# Designing an antibody Fv against ribosomal protein uS10

An arginine sits on a strand of small ribosomal subunit protein uS10, the target here, within a site that mixes charged and hydrophobic side chains.

Target sequence: MKGQRIRIKLQGFDYRVIDQSALEIVETAKRSGARVSGPIPLPTRVEKLSVNRSPHVDKKSMEQFETRTHKRLIDIIEPTAQTVDELKKLNLPSGVDITINV

Starting antibody Fv: VH: EVQLLESGGGLVQPGGSLRLSCAASGFTVDDFDMSWVRQAPGKGLEWVSSISWVRGTTYYADSVKGRFTISRDNSKNTLYLQMNSLRAEDTAVYYCAREGEISLRGKTSDPVWGQGTTVTVSS VL: QAVLTQPASLSASPGASASLTCTLRSGISVGDYSIYWYQQKPGSPPQYLLRYILLGLKQQGSGVPSRFSGSKDASANAGILLISGLQSEDEADYYCMIEDDGRQVFGGGTKLTVL

Computed backbone of the complex, before any changes:
């Protein structure tokens, strides 16, 4: 019976912000009467970029940058219409992406 | 700008093998549920296999379980379907699909399908 | 016994409405599933239209006209795709789909003819 669960993916570059946002989502869902599973940390995506520091290409002048995308999974079980409405109204920091799978 | 491009289809004899590839662009393949869906000539859609973004869990239709293997290679941003022990009834156009996600903040991601690759299993 | 049943064909006039049904078998309830709808034109891959989720939550595909809408009919145990103001480009095959525990099931499809 999958129609009684909302699966939430949280993504962002700052794990401290992500974890605080996860707590706010969990508390909001619990206040609305839903049960919550998680937050569960998922593997961090690491992306590396190489940038030439000189206008003339030279491998010795290449510099690498790294971005890390932290991920959390939250399941909201037996959500109500209030649950959905309250989640849409959350004022979460910029840099946090919240997506839903139902 | 999201695109899915399937390849690797062709003509193969019964009992043979093929590996289908689905090159993804505009998104990262391990961030979404991904699926293979096939359509036999003149027939409807039939789900074949899926791989979940959560821990890479795989699912198979009963008709292909044990013969087909779904996988992904995140370094190439590509989804695969390894098809072994092929049968005439596996003849179809095979579509790669990225499943959708609803976003509470930012962009909702619709399901997206590729153009398909044709597999023909015949003597 | 098919999990999802769709009528094989449906005809309607331009400007009219068409109501496409997707009936779930006995033993499962339309209230427990998100109902996905896809459009497929000859020679093309399927295109996502919309889904009707639980609790009145629904999601329209990007670029899909508002004249396409989804609903559920609990008494008929069916998902409904309503297309109002039919246009000739709406002539296509229409598939419903549900997901159950990671597995997808498609209906057999309905060929809509706009005469």
């Amino acid at each position: 019976m999958k129609g009684q669960r909302i699966r939430i993916k949280l993504q962002g570059f700052d794990y401290r912000v992500i974890d605080q946002s996860a707590l706010e989502i969990v508390e909001t869902a619990k206040r609305s009467g839903a049960r919550v599973s998680g937050p569960i940390p998922l593997p961090t995506r690491v992306e590396k970029l190489s940038v030439n520091r000189s206008p003339h290409v030279d491998k010795k002048s290449m510099e690498q940058f790294e971005t890390r995308t932290h991920k959390r999974l939250i399941d909201i079980i037996e959500p109500t219409a209030q649950t959905v409405d309250e989640l849409k109204k959350l004022n979460l920091p910029s840099g946090v992406d919240i997506t839903i799978n139902v | 700008e999201v695109q899915l491009l399937e390849s690797g289809g062709g003509l193969v004899q019964p009992g043979g093998s093929l590996r289908l590839s689905c090159a993804a662009s505009g998104f990262t393949v391990d961030d979404f549920d991904m699926s293979w869906v096939r359509q036999a000539p003149g027939k409807g859609l039939e789900w074949v296999s899926s791989i979940s973004w959560v821990r890479g869990t795989t699912y198979y239709a009963d008709s292909v379980k044990g013969r087909f293997t779904i996988s992904r290679d995140n370094s190439k941003n590509t989804l695969y379907l390894q098809m072994n022990s092929l049968r005439a009834e596996d003849t179809a156009v095979y579509y790669c699909a990225r499943e959708g996600e609803i976003s509470l903040r930012g962009k909702t991601s619709d399901p997206v399908w590729g153009q398909g690759t044709t597999v023909t299993v015949s003597s | 016994q098919a999990v999802l049943t769709q009528p094989a064909s449906l005809s309607a006039s331009p400007g009219a409405s068409a109501s496409l049904t997707c009936t779930l078998r006995s033993g499962i309830s339309v209230g427990d599933y998100s109902i996905y709808w896809y459009q497929q034109k000859p020679g093309s891959p399927p295109q996502y239209l919309l889904r009707y989720i639980l609790l009145g939550l629904k999601q329209q595909g990007s670029g899909v006209p508002s004249r396409f809408s989804g609903s559920k009919d609990a008494s008929a145990n069916a998902g409904i795709l309503l297309i109002s103001g039919l246009q000739s480009e709406d002539e296509a095959d229409y598939y419903c789909m549900i997901e159950d525990d990671g597995r997808q099931v498609f209906g057999g499809g309905t060929k809509l003819t706009v005469l």

All structures and outcomes below are computed, and none comes from a binding measurement. Numbering runs sequentially along each chain. Each step mutates the template, meaning the best design so far.

## Step 1

What does light-chain D100E do in CDR-L3?

Prediction: The rank is about the same, so the template stays. The aspartate only grazes target Lys2, and the longer glutamate finds no steady partner. Elsewhere, the backbone of light-chain Gly56 gains a hydrogen bond to target Lys88.

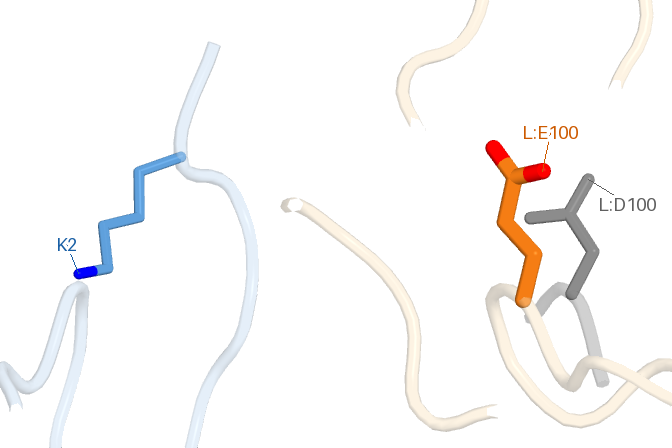
Light-chain D100E near target Lys2, with the old side chain gray, the new one orange and target residues blue. In every panel, a dashed line is a polar contact in that particular model; some don't hold up in repeat predictions, and the text doesn't count them.

## Step 2

How does heavy-chain T28Y fare in CDR-H1?

Prediction: It ranks far higher and becomes the template. Threonine hardly reaches target Arg45, whereas tyrosine lies against it and hydrogen-bonds to target Glu47. A broad ring with a polar tip seems well matched to these neighbouring strand residues.

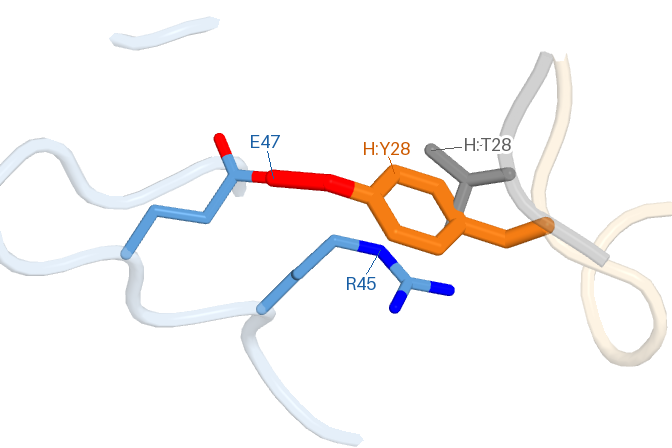
Heavy-chain T28Y with target Arg45 and Glu47.

## Step 3

What follows from pairing heavy-chain D31Q in CDR-H1 with R105L in CDR-H3?

Prediction: The pair ranks far lower and is dropped. In the template, heavy-chain Asp31 forms salt bridges with target Arg45 and Lys71, while heavy-chain Arg105 hydrogen-bonds to the backbone of target Leu92. The variant cannot be placed reliably on the target, and this step cannot assign blame to either mutation.

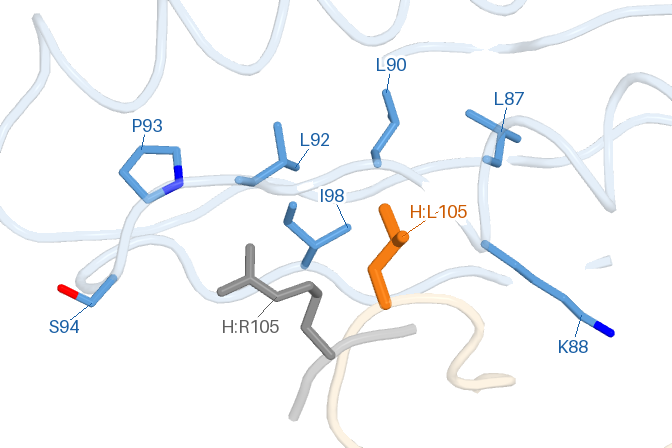
Heavy-chain R105L with target residues including Leu92, Pro93 and Ser94.

## Step 4

Does light-chain L55Y in CDR-L2 change the ranking?

Prediction: It ranks about level, and leucine stays. Both side chains rest on target Thr80 and Ala81. Tyrosine also reaches Val84 on the target helix, without evident benefit.

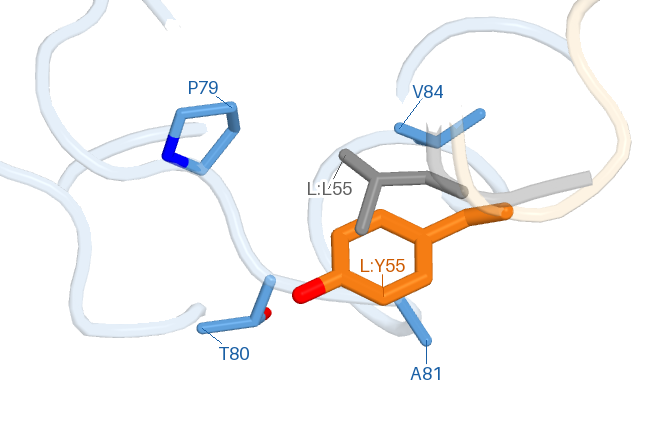
Light-chain L55Y with target Pro79, Thr80, Ala81 and Val84.

## Step 5

What comes of heavy-chain D30E in CDR-H1?

Prediction: Glutamate ranks higher and is carried forward. Aspartate pairs only with target Arg45; glutamate keeps that salt bridge, packs against the arginine and also pairs with target Lys71. The extra methylene probably lets one acid serve both bases. Heavy-chain Asp31 also gains a hydrogen bond to target Gln11.

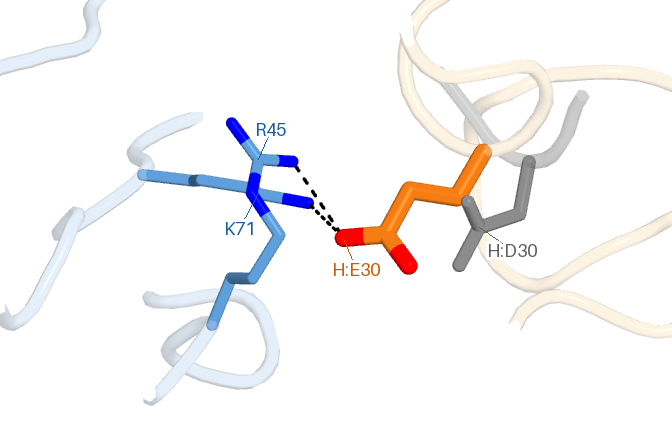
Heavy-chain D30E with target Arg45 and Lys71.

## Step 6

Where does heavy-chain Y28Q in CDR-H1 rank?

Prediction: Far lower, so tyrosine remains. Glutamine merely brushes target Arg45, giving up the ring's packing on target Arg45 and Glu47 and the hydrogen bond to the latter. Polarity alone appears insufficient here, as threonine also suggests.

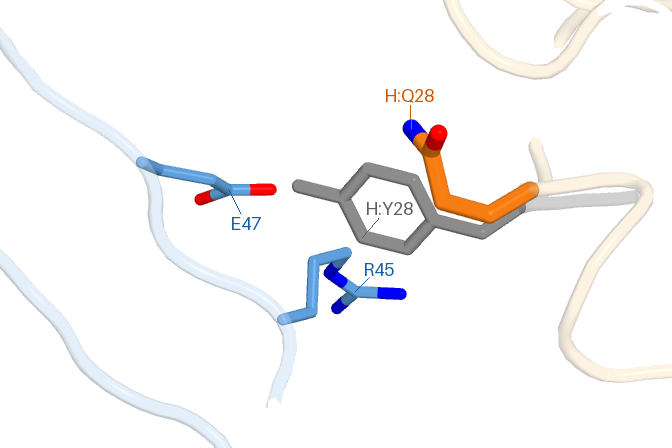
Heavy-chain Y28Q with target Arg45 and Glu47.

## Step 7

What is the effect of heavy-chain S103R in CDR-H3?

Prediction: The design ranks lower and is set aside. Serine makes only faint contact, while arginine packs against target Thr99 and forms a salt bridge with target Asp97. However, heavy-chain Glu101 loses its hydrogen bond to that threonine, and heavy-chain Val54 loses its packing on target Arg7. These losses may outweigh the new charge pair.

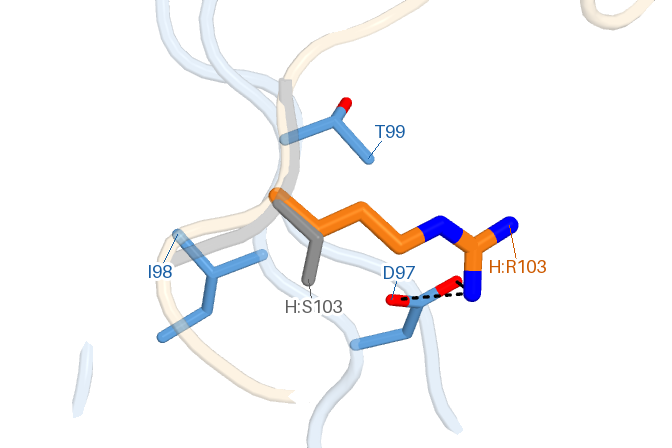
Heavy-chain S103R with target Asp97, Ile98 and Thr99.

## Step 8

How does heavy-chain S109K in CDR-H3 compare with the template?

Prediction: The two rank about equally, and the template stands. Lysine forms a salt bridge with target Asp97 where serine has no lasting contact. Possibly offsetting this, heavy-chain Ile102 and Arg105 stop packing against target Ile100 and Leu92, respectively.

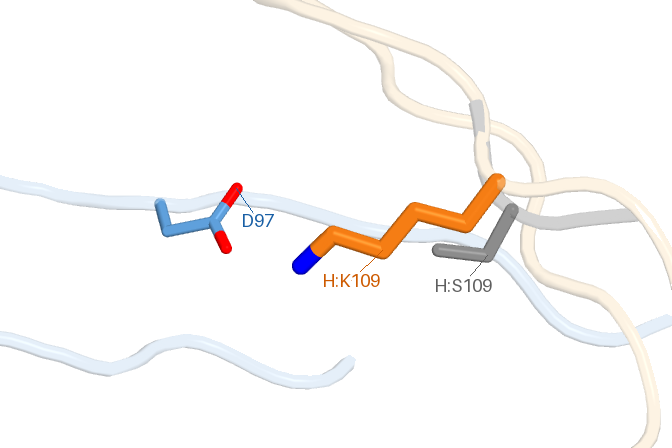
Heavy-chain S109K with target Asp97.

## Step 9

What happens with heavy-chain D31S in CDR-H1?

Prediction: Serine ranks far lower, so aspartate is kept. The backbone hydrogen bond to target Lys9 survives, but the salt bridges to target Arg45 and Lys71 vanish, as does the bond to target Gln11. Heavy-chain Glu30 also loses target Lys71. This basic patch seems to need the negative charge.

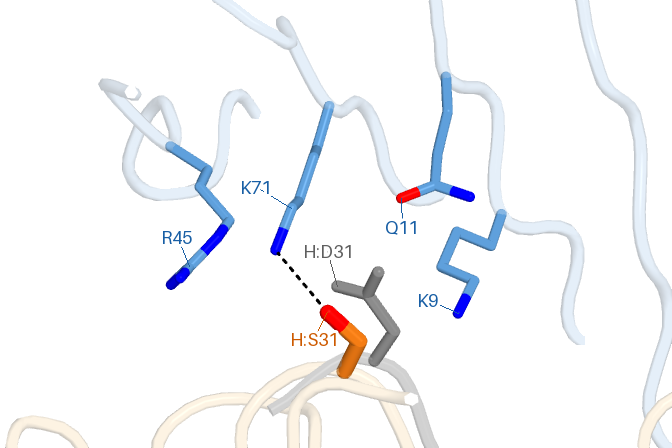
Heavy-chain D31S with target Lys9, Gln11, Arg45 and Lys71.

## Step 10

How does the design respond to light-chain L54P in CDR-L2?

Prediction: It ranks higher, and proline joins the template. Both residues pack against target Gln4 and Val102, and heavy-chain Arg105 loses its packing on target Leu92, so contacts do not explain the gain. Proline may steady the binder's loop.

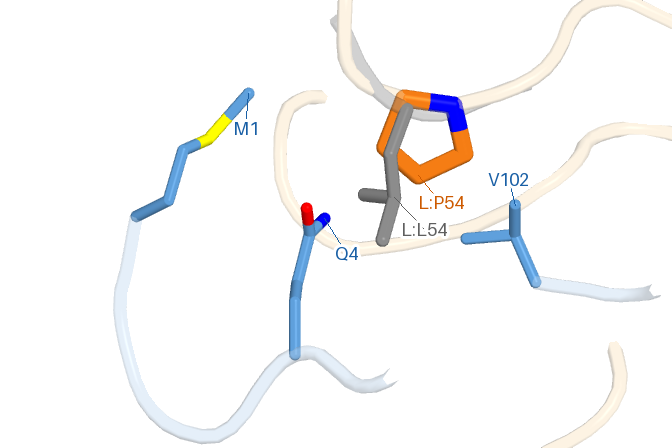
Light-chain L54P with target Met1, Gln4 and Val102.

## Step 11

What do heavy-chain E101T in CDR-H3 and light-chain D32Y in CDR-L1 do together?

Prediction: Together they rank lower, and neither is kept. Threonine forfeits the glutamate's salt bridge with target Lys9 and hydrogen bond to target Thr99. Light-chain position 32 only skims the target before and after. The lost glutamate is a plausible cause, though it is not tested alone.

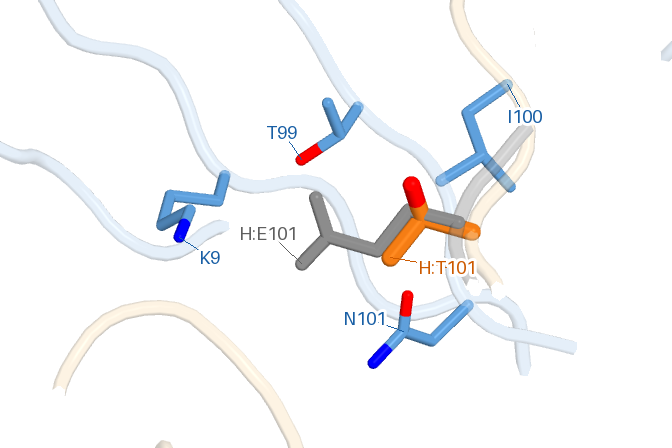
Heavy-chain E101T with target Lys9, Thr99, Ile100 and Asn101.

## Step 12

How does light-chain L55Y fare with proline now beside it?

Prediction: Its rank is again essentially unchanged, so leucine stays. Tyrosine keeps target Pro79, Thr80 and Val84, and trades target Ala81 for Ile6 and Val102. Leucine apparently covers this surface well enough.

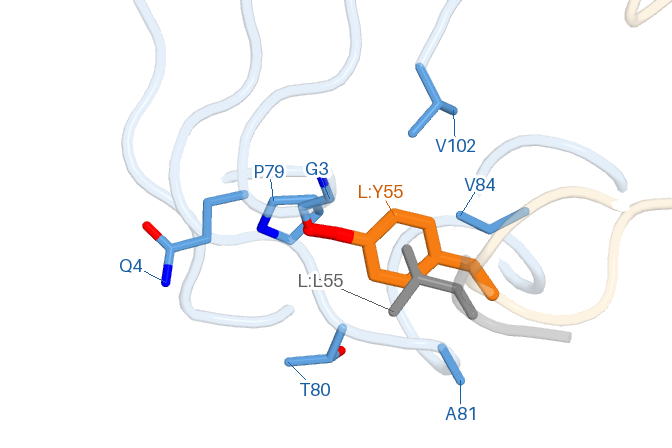
Light-chain L55Y with target residues including Pro79, Thr80, Val84 and Val102.

## Step 13

What results from combining heavy-chain T108D and S109K in CDR-H3?

Prediction: The combination ranks higher and becomes the template. Lysine again supplies the salt bridge to target Asp97 that serine lacks, while heavy-chain position 108 has no stable target contact either way. The backbone of heavy-chain Gly100 gains a hydrogen bond to target Asn101, and packing shifts along the binder's loop. Since S109K alone is neutral on an earlier template, the aspartate may help indirectly by shaping that loop.

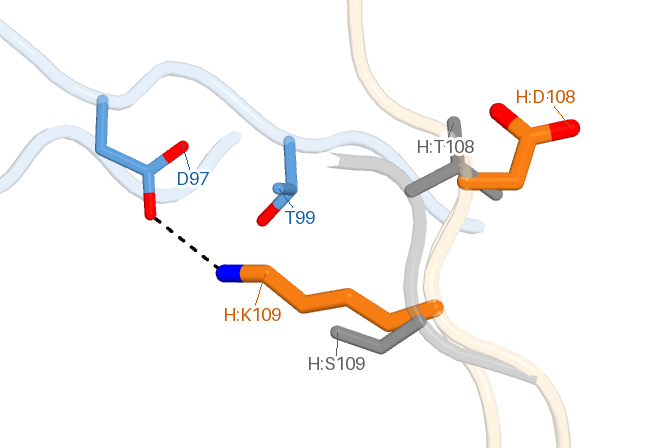
Heavy-chain T108D and S109K with target Asp97 and Thr99.

## Step 14

Where do heavy-chain I102W and R105L in CDR-H3 leave the design?

Prediction: It ranks far lower, and both are discarded. Tryptophan preserves isoleucine's contacts with target Ile100. Leucine still touches target Leu92 but cannot replace arginine's hydrogen bonds to the backbone of target Leu92, Pro93 and Val96. Heavy-chain Gly100 and light-chain Arg51 also lose their bonds to target Asn101. Sharing R105L with step 3 makes that mutation suspect without isolating it.

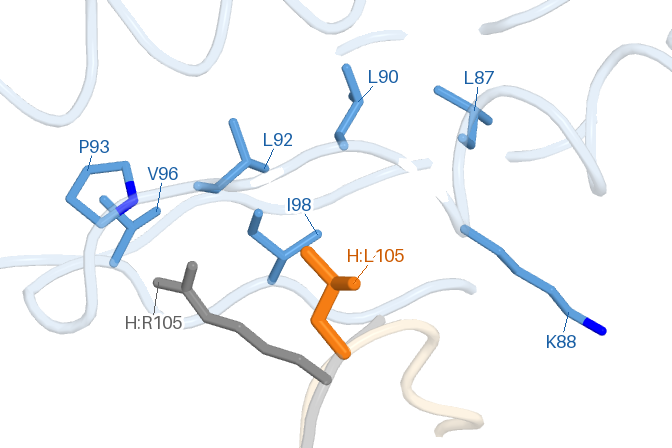
Heavy-chain R105L with target residues including Leu92, Pro93 and Val96.

## Step 15

What does heavy-chain G100L do in CDR-H3?

Prediction: Leucine ranks lower, leaving glycine in place. The backbone hydrogen bond to target Asn101 gives way to a glancing contact. Light-chain Arg51, Pro54 and Leu55 each lose a contact too, suggesting that bulk here disturbs the neighbouring chain's fit.

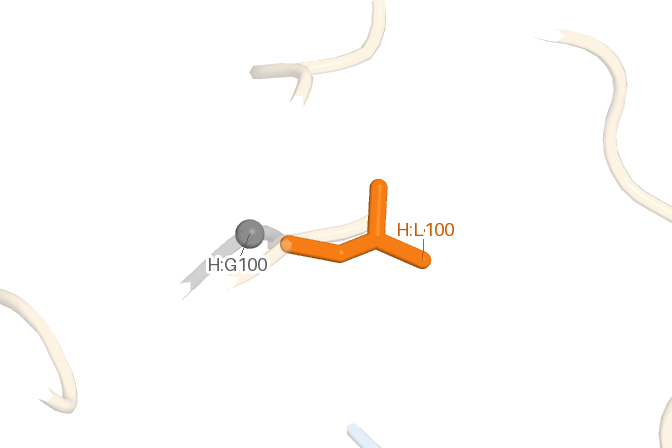
Heavy-chain G100L, with no target residue near enough to draw.

## Step 16

How do heavy-chain R55K in CDR-H2 and L104H in CDR-H3 fare?

Prediction: They rank lower, so the template is retained. Lysine loses arginine's marginal contact with target Ile40 and Leu42. Histidine keeps leucine's contacts with target Ile98, shifts packing from target Leu87 to Leu92, and hydrogen-bonds to the backbone of target Leu87 and Leu90. Hydrogen bonds to target Thr99 and Asn101 are lost nearby. A polar ring may suit this hydrophobic patch poorly, but the two mutations are not separated.

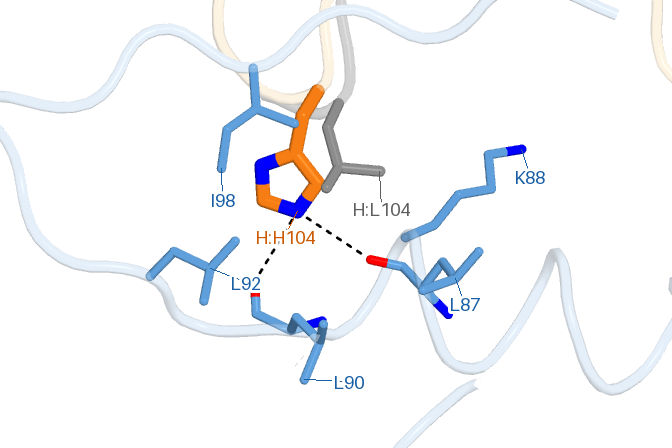
Heavy-chain L104H with target Leu87, Lys88, Leu90, Leu92 and Ile98.

## The final design

The best design comes from step 13 and carries heavy-chain T28Y, D30E, T108D and S109K with light-chain L54P. It ranks far higher than the start, and its interface is confidently predicted.

Final sequence: VH: EVQLLESGGGLVQPGGSLRLSCAASGFYVEDFDMSWVRQAPGKGLEWVSSISWVRGTTYYADSVKGRFTISRDNSKNTLYLQMNSLRAEDTAVYYCAREGEISLRGKDKDPVWGQGTTVTVSS VL: QAVLTQPASLSASPGASASLTCTLRSGISVGDYSIYWYQQKPGSPPQYLLRYIPLGLKQQGSGVPSRFSGSKDASANAGILLISGLQSEDEADYYCMIEDDGRQVFGGGTKLTVL

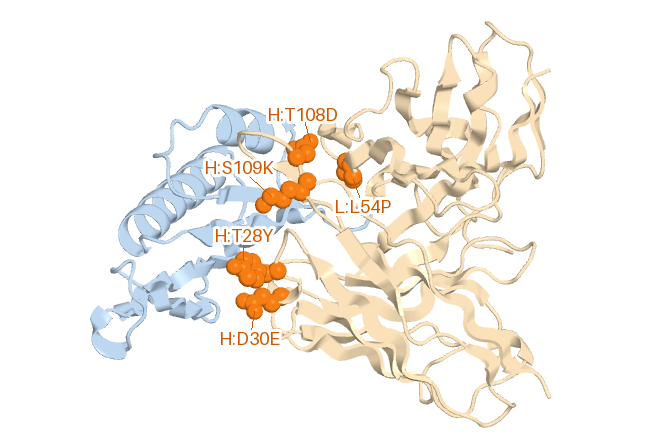
The final complex, with the target pale blue, the binder pale orange and side chains that differ from the start as orange spheres.

## What this target wants

Around target Arg45, Glu47 and Lys71, the predictions favor heavy-chain Tyr28, Glu30 and Asp31: a hydrogen-bonding ring beside two acids. Heavy-chain Trp53 and Val54 add hydrophobic packing against target Leu73.

Along the target strand from Asp97 to Asn101, they favor a small heavy-chain Gly100, an acidic Glu101, and hydrophobic Ile102 and Leu104, whose backbones pair with the strand. Heavy-chain Arg105 donates hydrogen bonds to the adjoining target loop, and heavy-chain Lys109 is favored alongside Asp108. Support for heavy-chain positions 101, 102, 104 and 105 rests on contacts and paired mutations only.

Near target Val84 and Val102, nonpolar light-chain Ile53, Pro54, Leu55 and Leu57 complete the interface, with nothing gained from tyrosine at position 55.

The predictions argue against removing the ring at heavy-chain 28 or the charge at 31, and against leucine at heavy-chain 100 or arginine at 103. A new contact is best judged together with whatever it displaces.